# Editing an antibody Fv against a bacterial HTH cro/C1-type domain-containing protein

The target was a bacterial HTH cro/C1-type domain-containing protein: MKKRDLFAEMMQGIGEMEAHREGKITLRQYEVEERPAPEVSASEIVALRKKMHMSQQVFARRFRISTGTLRKWEQAKAKPNAQAAVLIRLVEQYPDMAERLAAI

The starting Fv, with heavy (HC) and light (LC) chains each numbered sequentially, was: VH: QVQLLESGGGLVQPGGSLRLSCAASGFTEGINLESWVRQAPGKGLEWVSGIYTEIGDTYYADSVKGRFTISRDNSKNTLYLQMNSLRAEDTAVYYCAREPDDDDPLGSFAYWGQGTLVTVSS VL: QSVLTQPPSASGTPGQRVTISCSGSSSNIGFGEVSWYQQLPGTAPKLLIYKDDERPSGVPDRFSGSKSGTSASLAISGLQSEDEADYYCSAWDRSLSALVFGGGTKLTVL

Backbone model:
């Protein structure tokens, strides 16, 4: 069983919502609008990090990912998975989210 | 061939206005911090203002907030500093400076212009 | 008072190793990365060190940087007469939302 962290817990919750929308579970009383995972480009990840004035090392540490993974995303050698893309969008949309991630 | 060339310095009275320009050439595309850094005669370096290329986010030292405006014309690859309500303490050589072509420069400046002198004197 | 504190002067003889300190806080050096600049008289500053300890192309390896906590240090080994200059540290300060420079250190080569 994995240790608790905000990133992993958010990723699990997104996956459960996707399973619900794909018909594995039906909540007849509550219909949740299904939204596809956001797409996040390499340039958008770079822009976010630079607006936060973080080095790759600091950014990766604050988001609890490896620096190597972040470099691959920024070079377009890999794409964030759906859960990571949602997290990146949350941090981009809510200015205090990076500090909240560091606090937990 | 990478170059930064400042212009627009001169003598101005307190309360006056002046606009500095910095023409950039030879740089690759990317999100890079371009800044104005000033140095009063016999004094140290003071960062004044910065702008990220392409995305346009701007930042100012407290000493110039509300008086100076940084901007960039991306089609001309030229950085500007509009200086209003000038004071004697704004007298300095003004450099434009730009980050290296590195993914992770964090406000370090590998490229500098020659500087342009601004004198604010009554 | 500069946000980053440097000694106003330093000196050494040719061949010697000299260090220049830069003292900051958790909002600048303790948060991010430090850069160092050399300024020869009458010239624009030149980047010596960035990312705490990396040298841009063309900077000799006798220049080195280090950081511990909220303090940084520039070391110059094999001191040469042309190293006589002013030296500045810099870092981004999160509290001020601004880049800050140290007050500068005048290095004299005796």
């Amino acid at each position: 069983m994995k240790k608790r962290d905000l990133f992993a817990e958010m990723m699990q919750g997104i996956g459960e919502m996707e399973a619900h929308r794909e018909g594995k579970i039906t909540l007849r009383q509550y219909e949740v609008e299904e939204r596809p995972a956001p797409e996040v480009s390499a340039s958008e990840i770079v822009a976010l990090r630079k607006k936060m004035h973080m080095s790759q090392q600091v950014f990766a540490r604050r988001f609890r990912i490896s620096t190597g993974t972040l470099r691959k995303w920024e070079q377009a050698k890999a794409k964030p998975n759906a859960q990571a893309a949602v997290l990146i969008r949350l941090v981009e949309q809510y200015p205090d989210m990076a500090e909240r991630l560091a606090a937990i | 061939q990478v170059q930064l060339l400042e212009s627009g310095g001169g003598l101005v009275q307190p309360g006056g206005s002046l606009r500095l320009s910095c023409a950039a050439s030879g740089f690759t595309e990317g999100i890079n911090l371009e800044s104005w850094v000033r140095q009063a005669p016999g004094k140290g370096l003071e960062w004044v203002s910065g702008i990220y290329t392409e995305i346009g986010d701007t930042y100012y030292a407290d000493s110039v907030k509300g008086r100076f405006t940084i901007s960039r014309d991306n089609s001309k690859n030229t950085l500007y500093l509009q200086m209003n309500s000038l004071r004697a303490e704004d007298t300095a050589v003004y450099y434009c400076a730009r980050e290296p072509d590195d993914d992770d420069p964090l406000g370090s400046f590998a490229y500098w212009g020659q500087g342009t002198l601004v004198t604010v004197s009554s | 008072q500069s946000v980053l504190t440097q000694p106003p002067s330093a000196s050494g003889t040719p061949g010697q190793r000299v260090t220049i300190s830069c003292s900051g806080s958790s909002s600048n050096i303790g948060f991010g990365e430090v850069s160092w600049y050399q300024q020869l008289p009458g010239t624009a500053p030149k980047l010596l060190i960035y990312k705490d300890d990396e040298r841009p192309s063309g900077v000799p390896d006798r220049f080195s940087g280090s950081k511990s906590g909220t303090s940084a240090s520039l070391a110059i080994s094999g001191l040469q007469s042309e190293d006589e200059a002013d030296y500045y540290c810099s870092a981004w300060d999160r509290s001020l939302s601004a880049l800050v420079f140290g007050g500068g250190t005048k290095l004299t080569v005796l």

All structures and changes in binding described here were computed, and none was checked by measurement.

## CDR-H1, CDR-H3 and the light-chain loops

With HC Ile31Leu/LC Phe31Met/LC Glu33Asp, computed binding fell sharply from the starting design, the first incumbent. HC Ile31 had rested on target Ala47 and Lys50, LC Phe31 had covered target Met54, and LC Glu33 had hydrogen-bonded to target Ser55. The edits were chemically mild, but no reliable pose emerged to explain their effect.

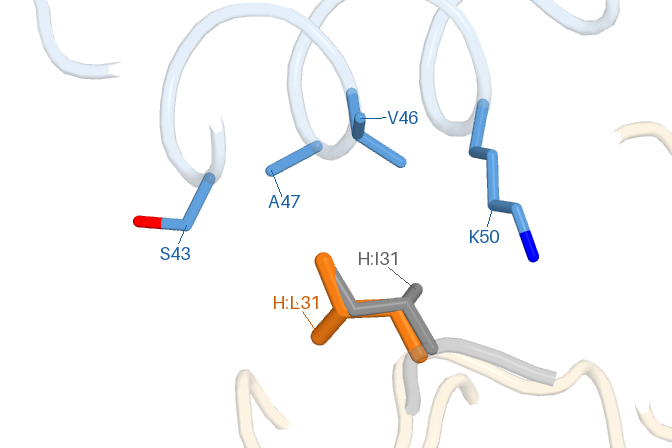
HC Ile31Leu near target Ala47 and Lys50, with the old side chain gray, the new one orange and target residues blue. Only one of the repeated predictions is pictured each time, with dashes for its possible hydrogen bonds; the description keeps to bonds found in a majority of the models.

HC Asp102Gly/HC Asp103Gly/LC Arg94Met ranked about level, leaving the incumbent in place. The backbone hydrogen bond from HC 103 to target Arg49 disappeared, as did the salt bridge from LC 94 to target Glu99. Methionine packing on target His53 and a new salt bridge between HC Glu99 and target Lys50 may have compensated.

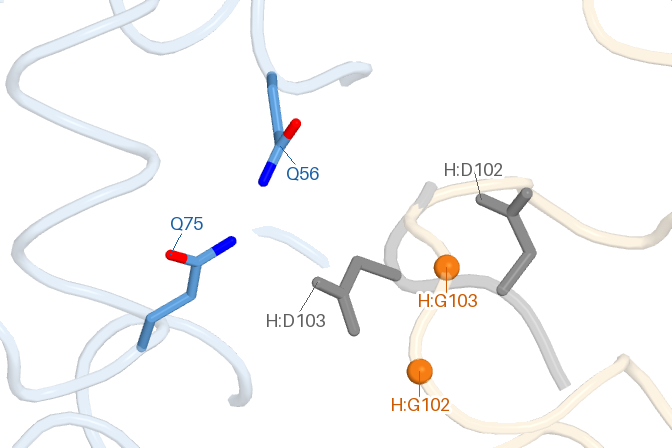
HC Asp102Gly/HC Asp103Gly with target Gln56 and Gln75.

The modelled interaction got weaker with HC Asn32Val/LC Phe31Leu/LC Arg94Asn. LC Leu31 traded packing on target Met54 for a backbone hydrogen bond to target Arg62, while the other new residues made no lasting contact. Lost aromatic cover and the missing bridge to target Glu99 were both plausible costs.

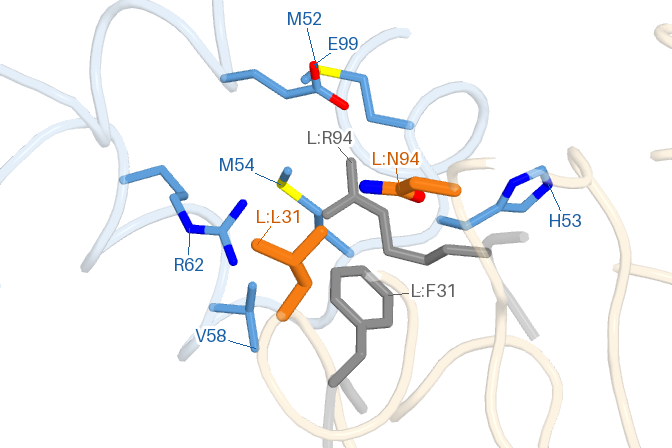
LC Phe31Leu/LC Arg94Asn around target Met54, Arg62 and Glu99.

## CDR-H2 and CDR-H3 along the target's basic face

HC Tyr52Leu/LC Glu33Asn was favored by the calculation and became the incumbent. The tyrosine had packed on and hydrogen-bonded to target Lys50 and His53, whereas leucine settled against target Lys51. A lysine's long hydrocarbon stem can suit such a nonpolar partner. Still, the contacts did not readily explain the gain, since LC 33 lost its bond to target Ser55 and HC Asp57 its salt bridge to target Lys51.

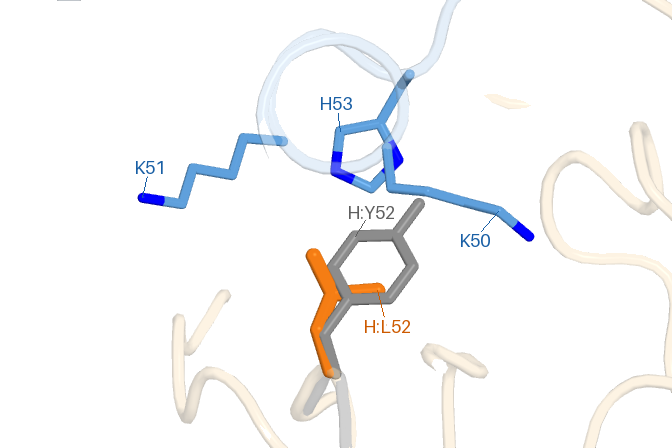
HC Tyr52Leu beside target Lys50, Lys51 and His53.

Computed binding hardly moved with HC Asp57Val/HC Leu106Thr/LC Phe31Gly, so the incumbent stayed. Valine kept the packing on target Lys51. Threonine largely gave up leucine's hold on target His53, Met54 and Ser55, and glycine touched nothing steadily. HC Pro105 picked up target His53 and Met54, perhaps filling the gap.

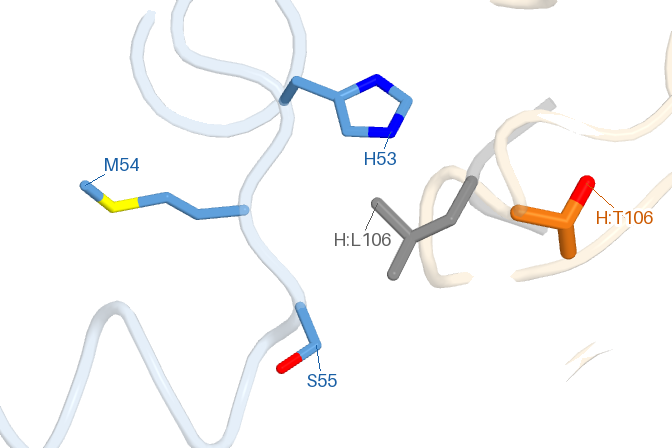
HC Leu106Thr beside target His53, Met54 and Ser55.

The modelled interface deteriorated greatly with HC Ile55Val/HC Pro105Asp/LC Arg94Lys. The shorter valine lost target Ala47, and lysine did not retain arginine's bridge to target Glu99. HC Asp105 only grazed target Arg49 and Lys50, while its neighbor HC Asp104 lost a salt bridge to target Arg49. Another acid may have unsettled an already acidic loop.

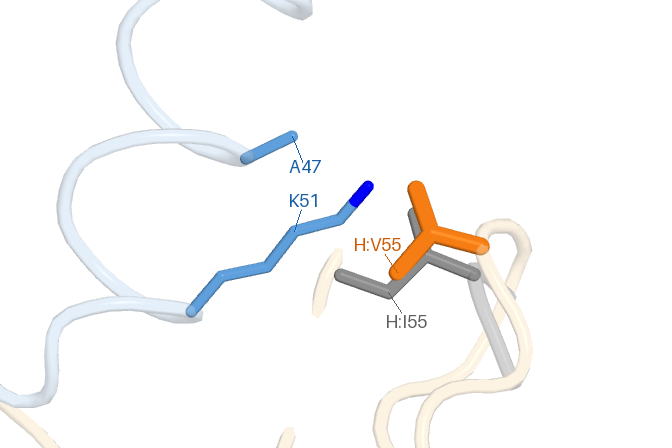
HC Ile55Val with target Ala47 and Lys51.

HC Asp102Ser/HC Asp103Tyr/HC Asp104Arg ranked far lower and yielded no dependable pose. In the incumbent, HC Asp104 paired with target Arg49, packed on target Ser55 and Gln56, and hydrogen-bonded to the latter's backbone. Putting a positive charge opposite that arginine was a likely liability.

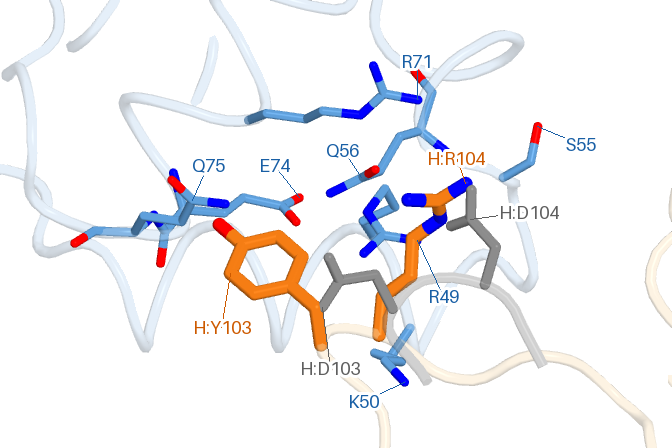
HC Asp103Tyr/HC Asp104Arg laid onto the incumbent's pose, near target Arg49, Lys50 and Gln56.

The calculation also strongly disfavored HC Asp57Thr/HC Asp104Pro/LC Phe31Leu. No convincing pose was found, so the old contacts with target Lys51, Arg49 and Met54 could not be followed. Proline offered no carboxylate for target Arg49 and may also have distorted CDR-H3.

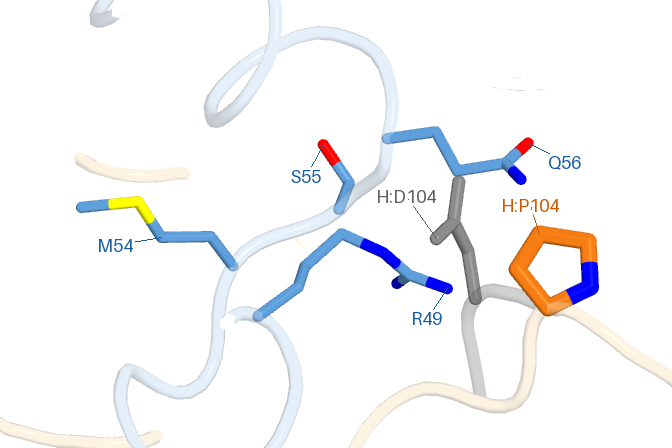
HC Asp104Pro near target Arg49, Ser55 and Gln56.

HC Leu52Glu/HC Ile55Met sent computed binding far down. Both original residues had packed on target Lys51, and the isoleucine also on target Ala47. The variant's placement was too uncertain to interpret, but an acid near the lysines was evidently no guarantee of a predicted gain.

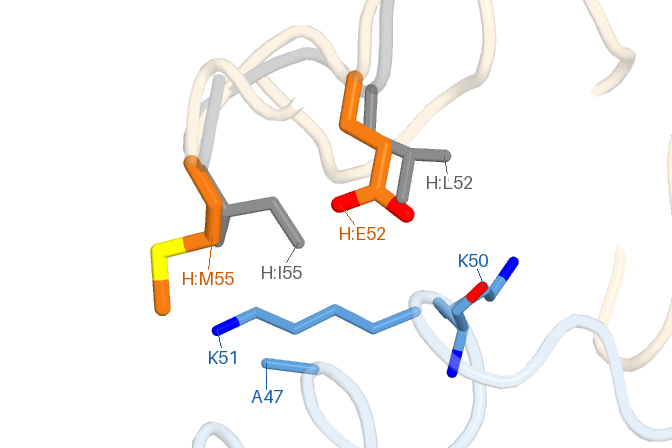
HC Leu52Glu/HC Ile55Met laid onto the incumbent's pose, with target Ala47, Lys50 and Lys51.

With HC Leu52Trp/HC Asp57Gln/HC Asp104Ser, the modelled interaction became much weaker. The Fv adopted a different pose, with tryptophan on target Val46 and Lys50 and glutamine just brushing target Ser43. Serine made a backbone hydrogen bond to target Lys50 in place of the aspartate's network. Added bulk, lost charge or both may have displaced the antibody.

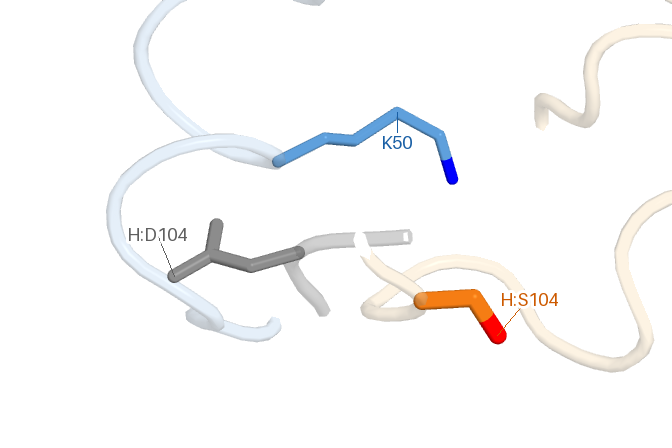
HC Asp104Ser beside target Lys50, with the old binder laid onto the new pose.

HC Leu52Ala/HC Asp57Tyr ranked lower. Tyrosine kept the contact with target Lys51, but alanine did not reach it, and HC Ile55 lost it too. This suggested that the lysine was better served by aliphatic packing from HC 52 and 55.

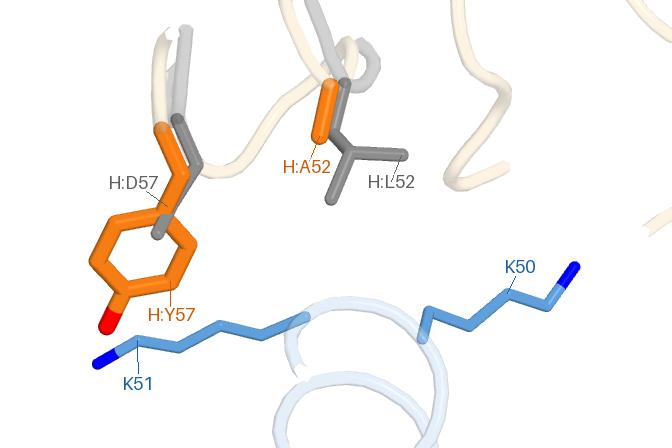
HC Leu52Ala/HC Asp57Tyr beside target Lys50 and Lys51.

Computed binding dropped steeply for HC Leu52Gly/HC Tyr59Glu/HC Asp104Val, which had no trustworthy pose. The edits removed the leucine on target Lys51, the ring on target His53 and the acid on target Arg49 together, so their costs could not be separated.

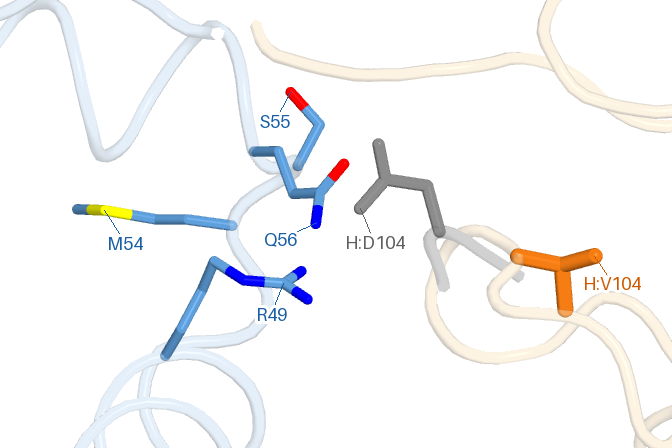
HC Asp104Val laid onto the incumbent's pose, near target Arg49, Ser55 and Gln56.

## The light chain and the target's C-terminal helix

The modelled interface improved with HC Leu106Thr/LC Gly32Tyr/LC Arg94Phe, making it the new incumbent. Threonine kept only target Ser55, while tyrosine packed on target His53, where glycine had offered nothing. LC Phe94 replaced the salt bridge with packing on target Ala98, Glu99 and Ala102, and removed a positive charge near target Arg62. LC Phe31 also gained target Arg62, Ala98 and Ala102. Small alanines leave room for rings to lie against a helix, which plausibly contributed.

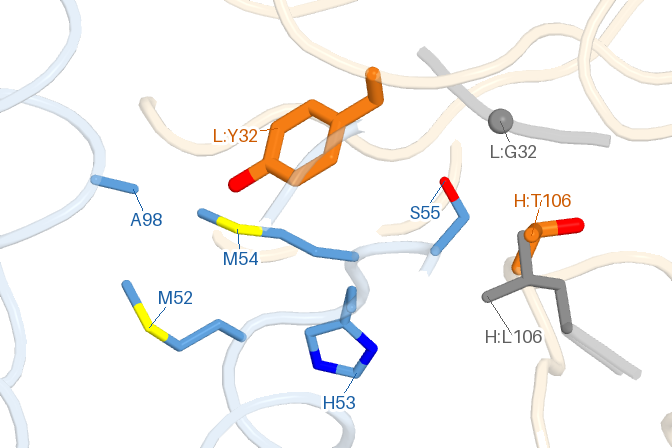
HC Leu106Thr/LC Gly32Tyr around target His53, Met54 and Ser55.

LC Asn33Glu/LC Phe94Asp was heavily disfavored by the calculation. Glutamate preserved the hydrogen bond that asparagine had by then formed with target Ser55, and added packing on target Val58. However, aspartate made no stable contact, the pose shifted, and LC Phe31 left target Ala98 and Ala102. An acid probably suited neither those alanines nor the nearby target Glu99.

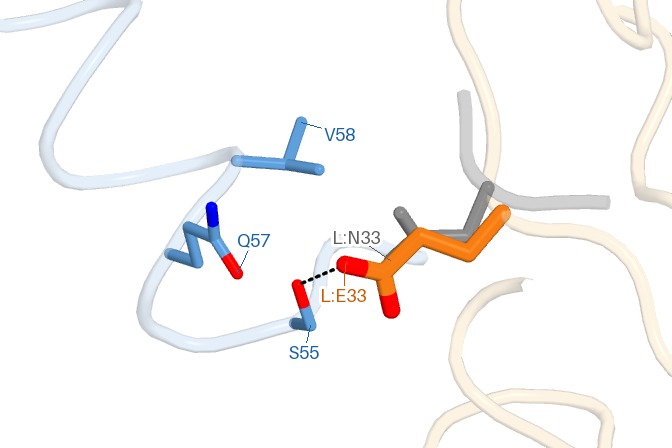
LC Asn33Glu with target Ser55, Gln57 and Val58.

## The surface around target Val46, Lys50 and His53

HC Ile31Leu/HC Tyr59Pro/LC Gly30Leu ranked far below the incumbent. HC Leu31 reached target Val46 but lacked isoleucine's backbone hydrogen bond to target Lys50. Proline scarcely met target His53, and LC Leu30 found no partner. LC Phe31 also lost target Met54 and Ala98, so the damage seemed spread across both chains.

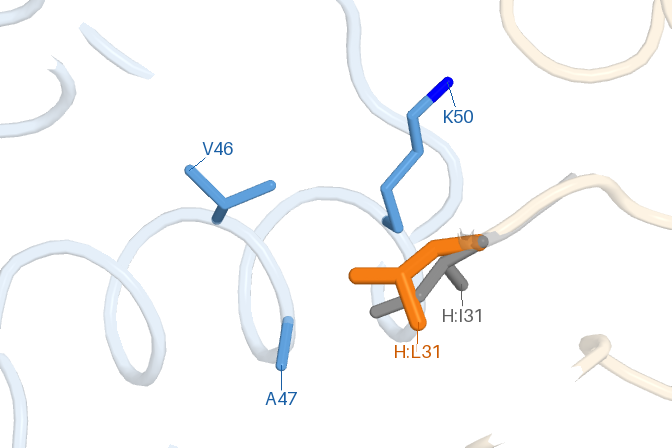
HC Ile31Leu against target Val46, Ala47 and Lys50.

Computed binding went up with HC Ile31Tyr/HC Tyr59Glu/HC Pro105Phe, which became the incumbent. HC Tyr31 extended the packing to target Val46 while keeping the backbone bond to target Lys50. HC Glu59 replaced ring packing on target His53 with a hydrogen bond, and HC Phe105 bonded to target Lys50 through the backbone. HC Leu52 also gained that lysine, so fuller enclosure of this helix may have helped.

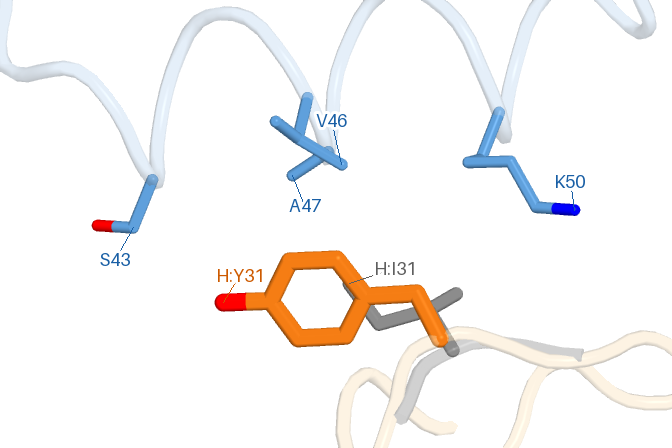
HC Ile31Tyr against target Val46, Ala47 and Lys50.

The modelled interaction weakened with HC Tyr31His/HC Glu59Met. The smaller histidine held target Ala47 and Lys50 but missed Val46. Methionine packed on target His53 without hydrogen-bonding to it. Either loss could have mattered.

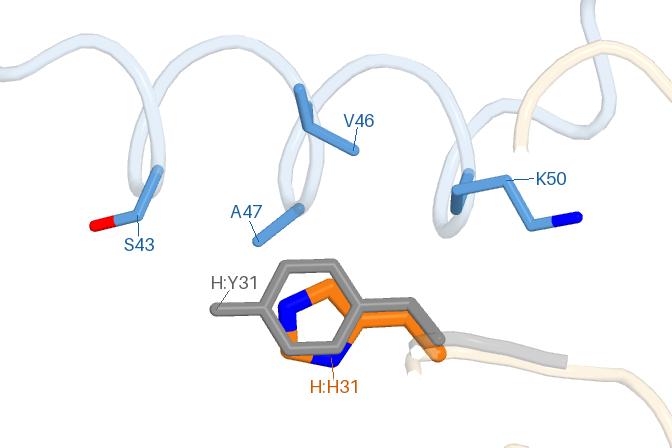
HC Tyr31His near target Val46, Ala47 and Lys50.

HC Asp103Ala/HC Phe105Ser/LC Tyr32Leu ranked lower. Alanine kept the backbone bond to target Arg49 but lost packing on target Val46, and serine still hydrogen-bonded to target Lys50. LC Leu32 moved from target His53 to Met54, while LC Phe94 lost target Ala98 and Ala102. New polar contacts elsewhere apparently did not make up for the lost packing.

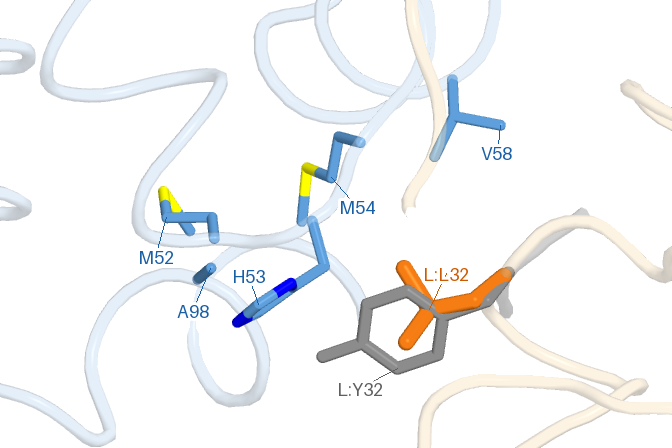
LC Tyr32Leu near target His53 and Met54.

## What the target wants from a binder

The best design carried HC Ile31Tyr/HC Tyr52Leu/HC Tyr59Glu/HC Pro105Phe/HC Leu106Thr and LC Gly32Tyr/LC Glu33Asn/LC Arg94Phe. It ranked far above the start, with a confidently predicted interface: VH: QVQLLESGGGLVQPGGSLRLSCAASGFTEGYNLESWVRQAPGKGLEWVSGILTEIGDTEYADSVKGRFTISRDNSKNTLYLQMNSLRAEDTAVYYCAREPDDDDFTGSFAYWGQGTLVTVSS VL: QSVLTQPPSASGTPGQRVTISCSGSSSNIGFYNVSWYQQLPGTAPKLLIYKDDERPSGVPDRFSGSKSGTSASLAISGLQSEDEADYYCSAWDFSLSALVFGGGTKLTVL

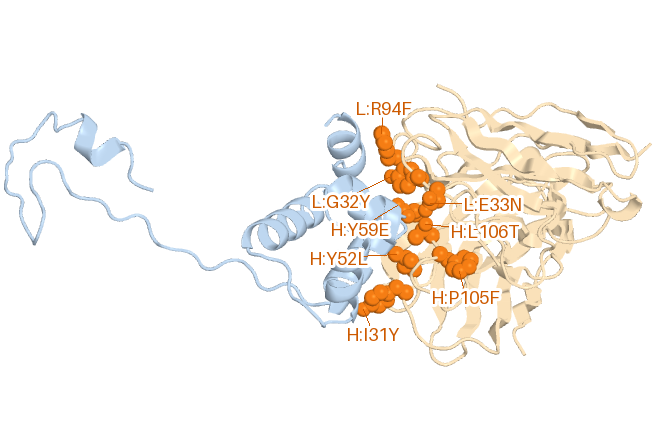
The final complex, with the target pale blue, the binder pale orange and side chains that differ from the start as orange spheres.

On the heavy chain, the predictions favored a large ring at HC 31 across target Val46, Ala47 and Lys50, and aliphatic HC Leu52 and Ile55 against target Lys51. They favored acids at particular sites: HC Asp104 for target Arg49, HC Glu99 for target Lys50 and HC Glu59 for target His53. HC Phe105 supplied a backbone bond, so the case for its ring was less clear.

On the light chain, they favored aromatics: LC Tyr32 and Trp92 on target His53, LC Phe31 between target Met54 and the C-terminal helix, and LC Phe94 over target Ala98 and Ala102. LC Asn33 provided a polar partner for target Ser55.

The predictions argued against replacing HC Asp104, exchanging HC Leu52 for a tiny, acidic or very bulky residue, and placing an acid at LC 94. Because every design combined edits, these preferences remained inferences about individual positions.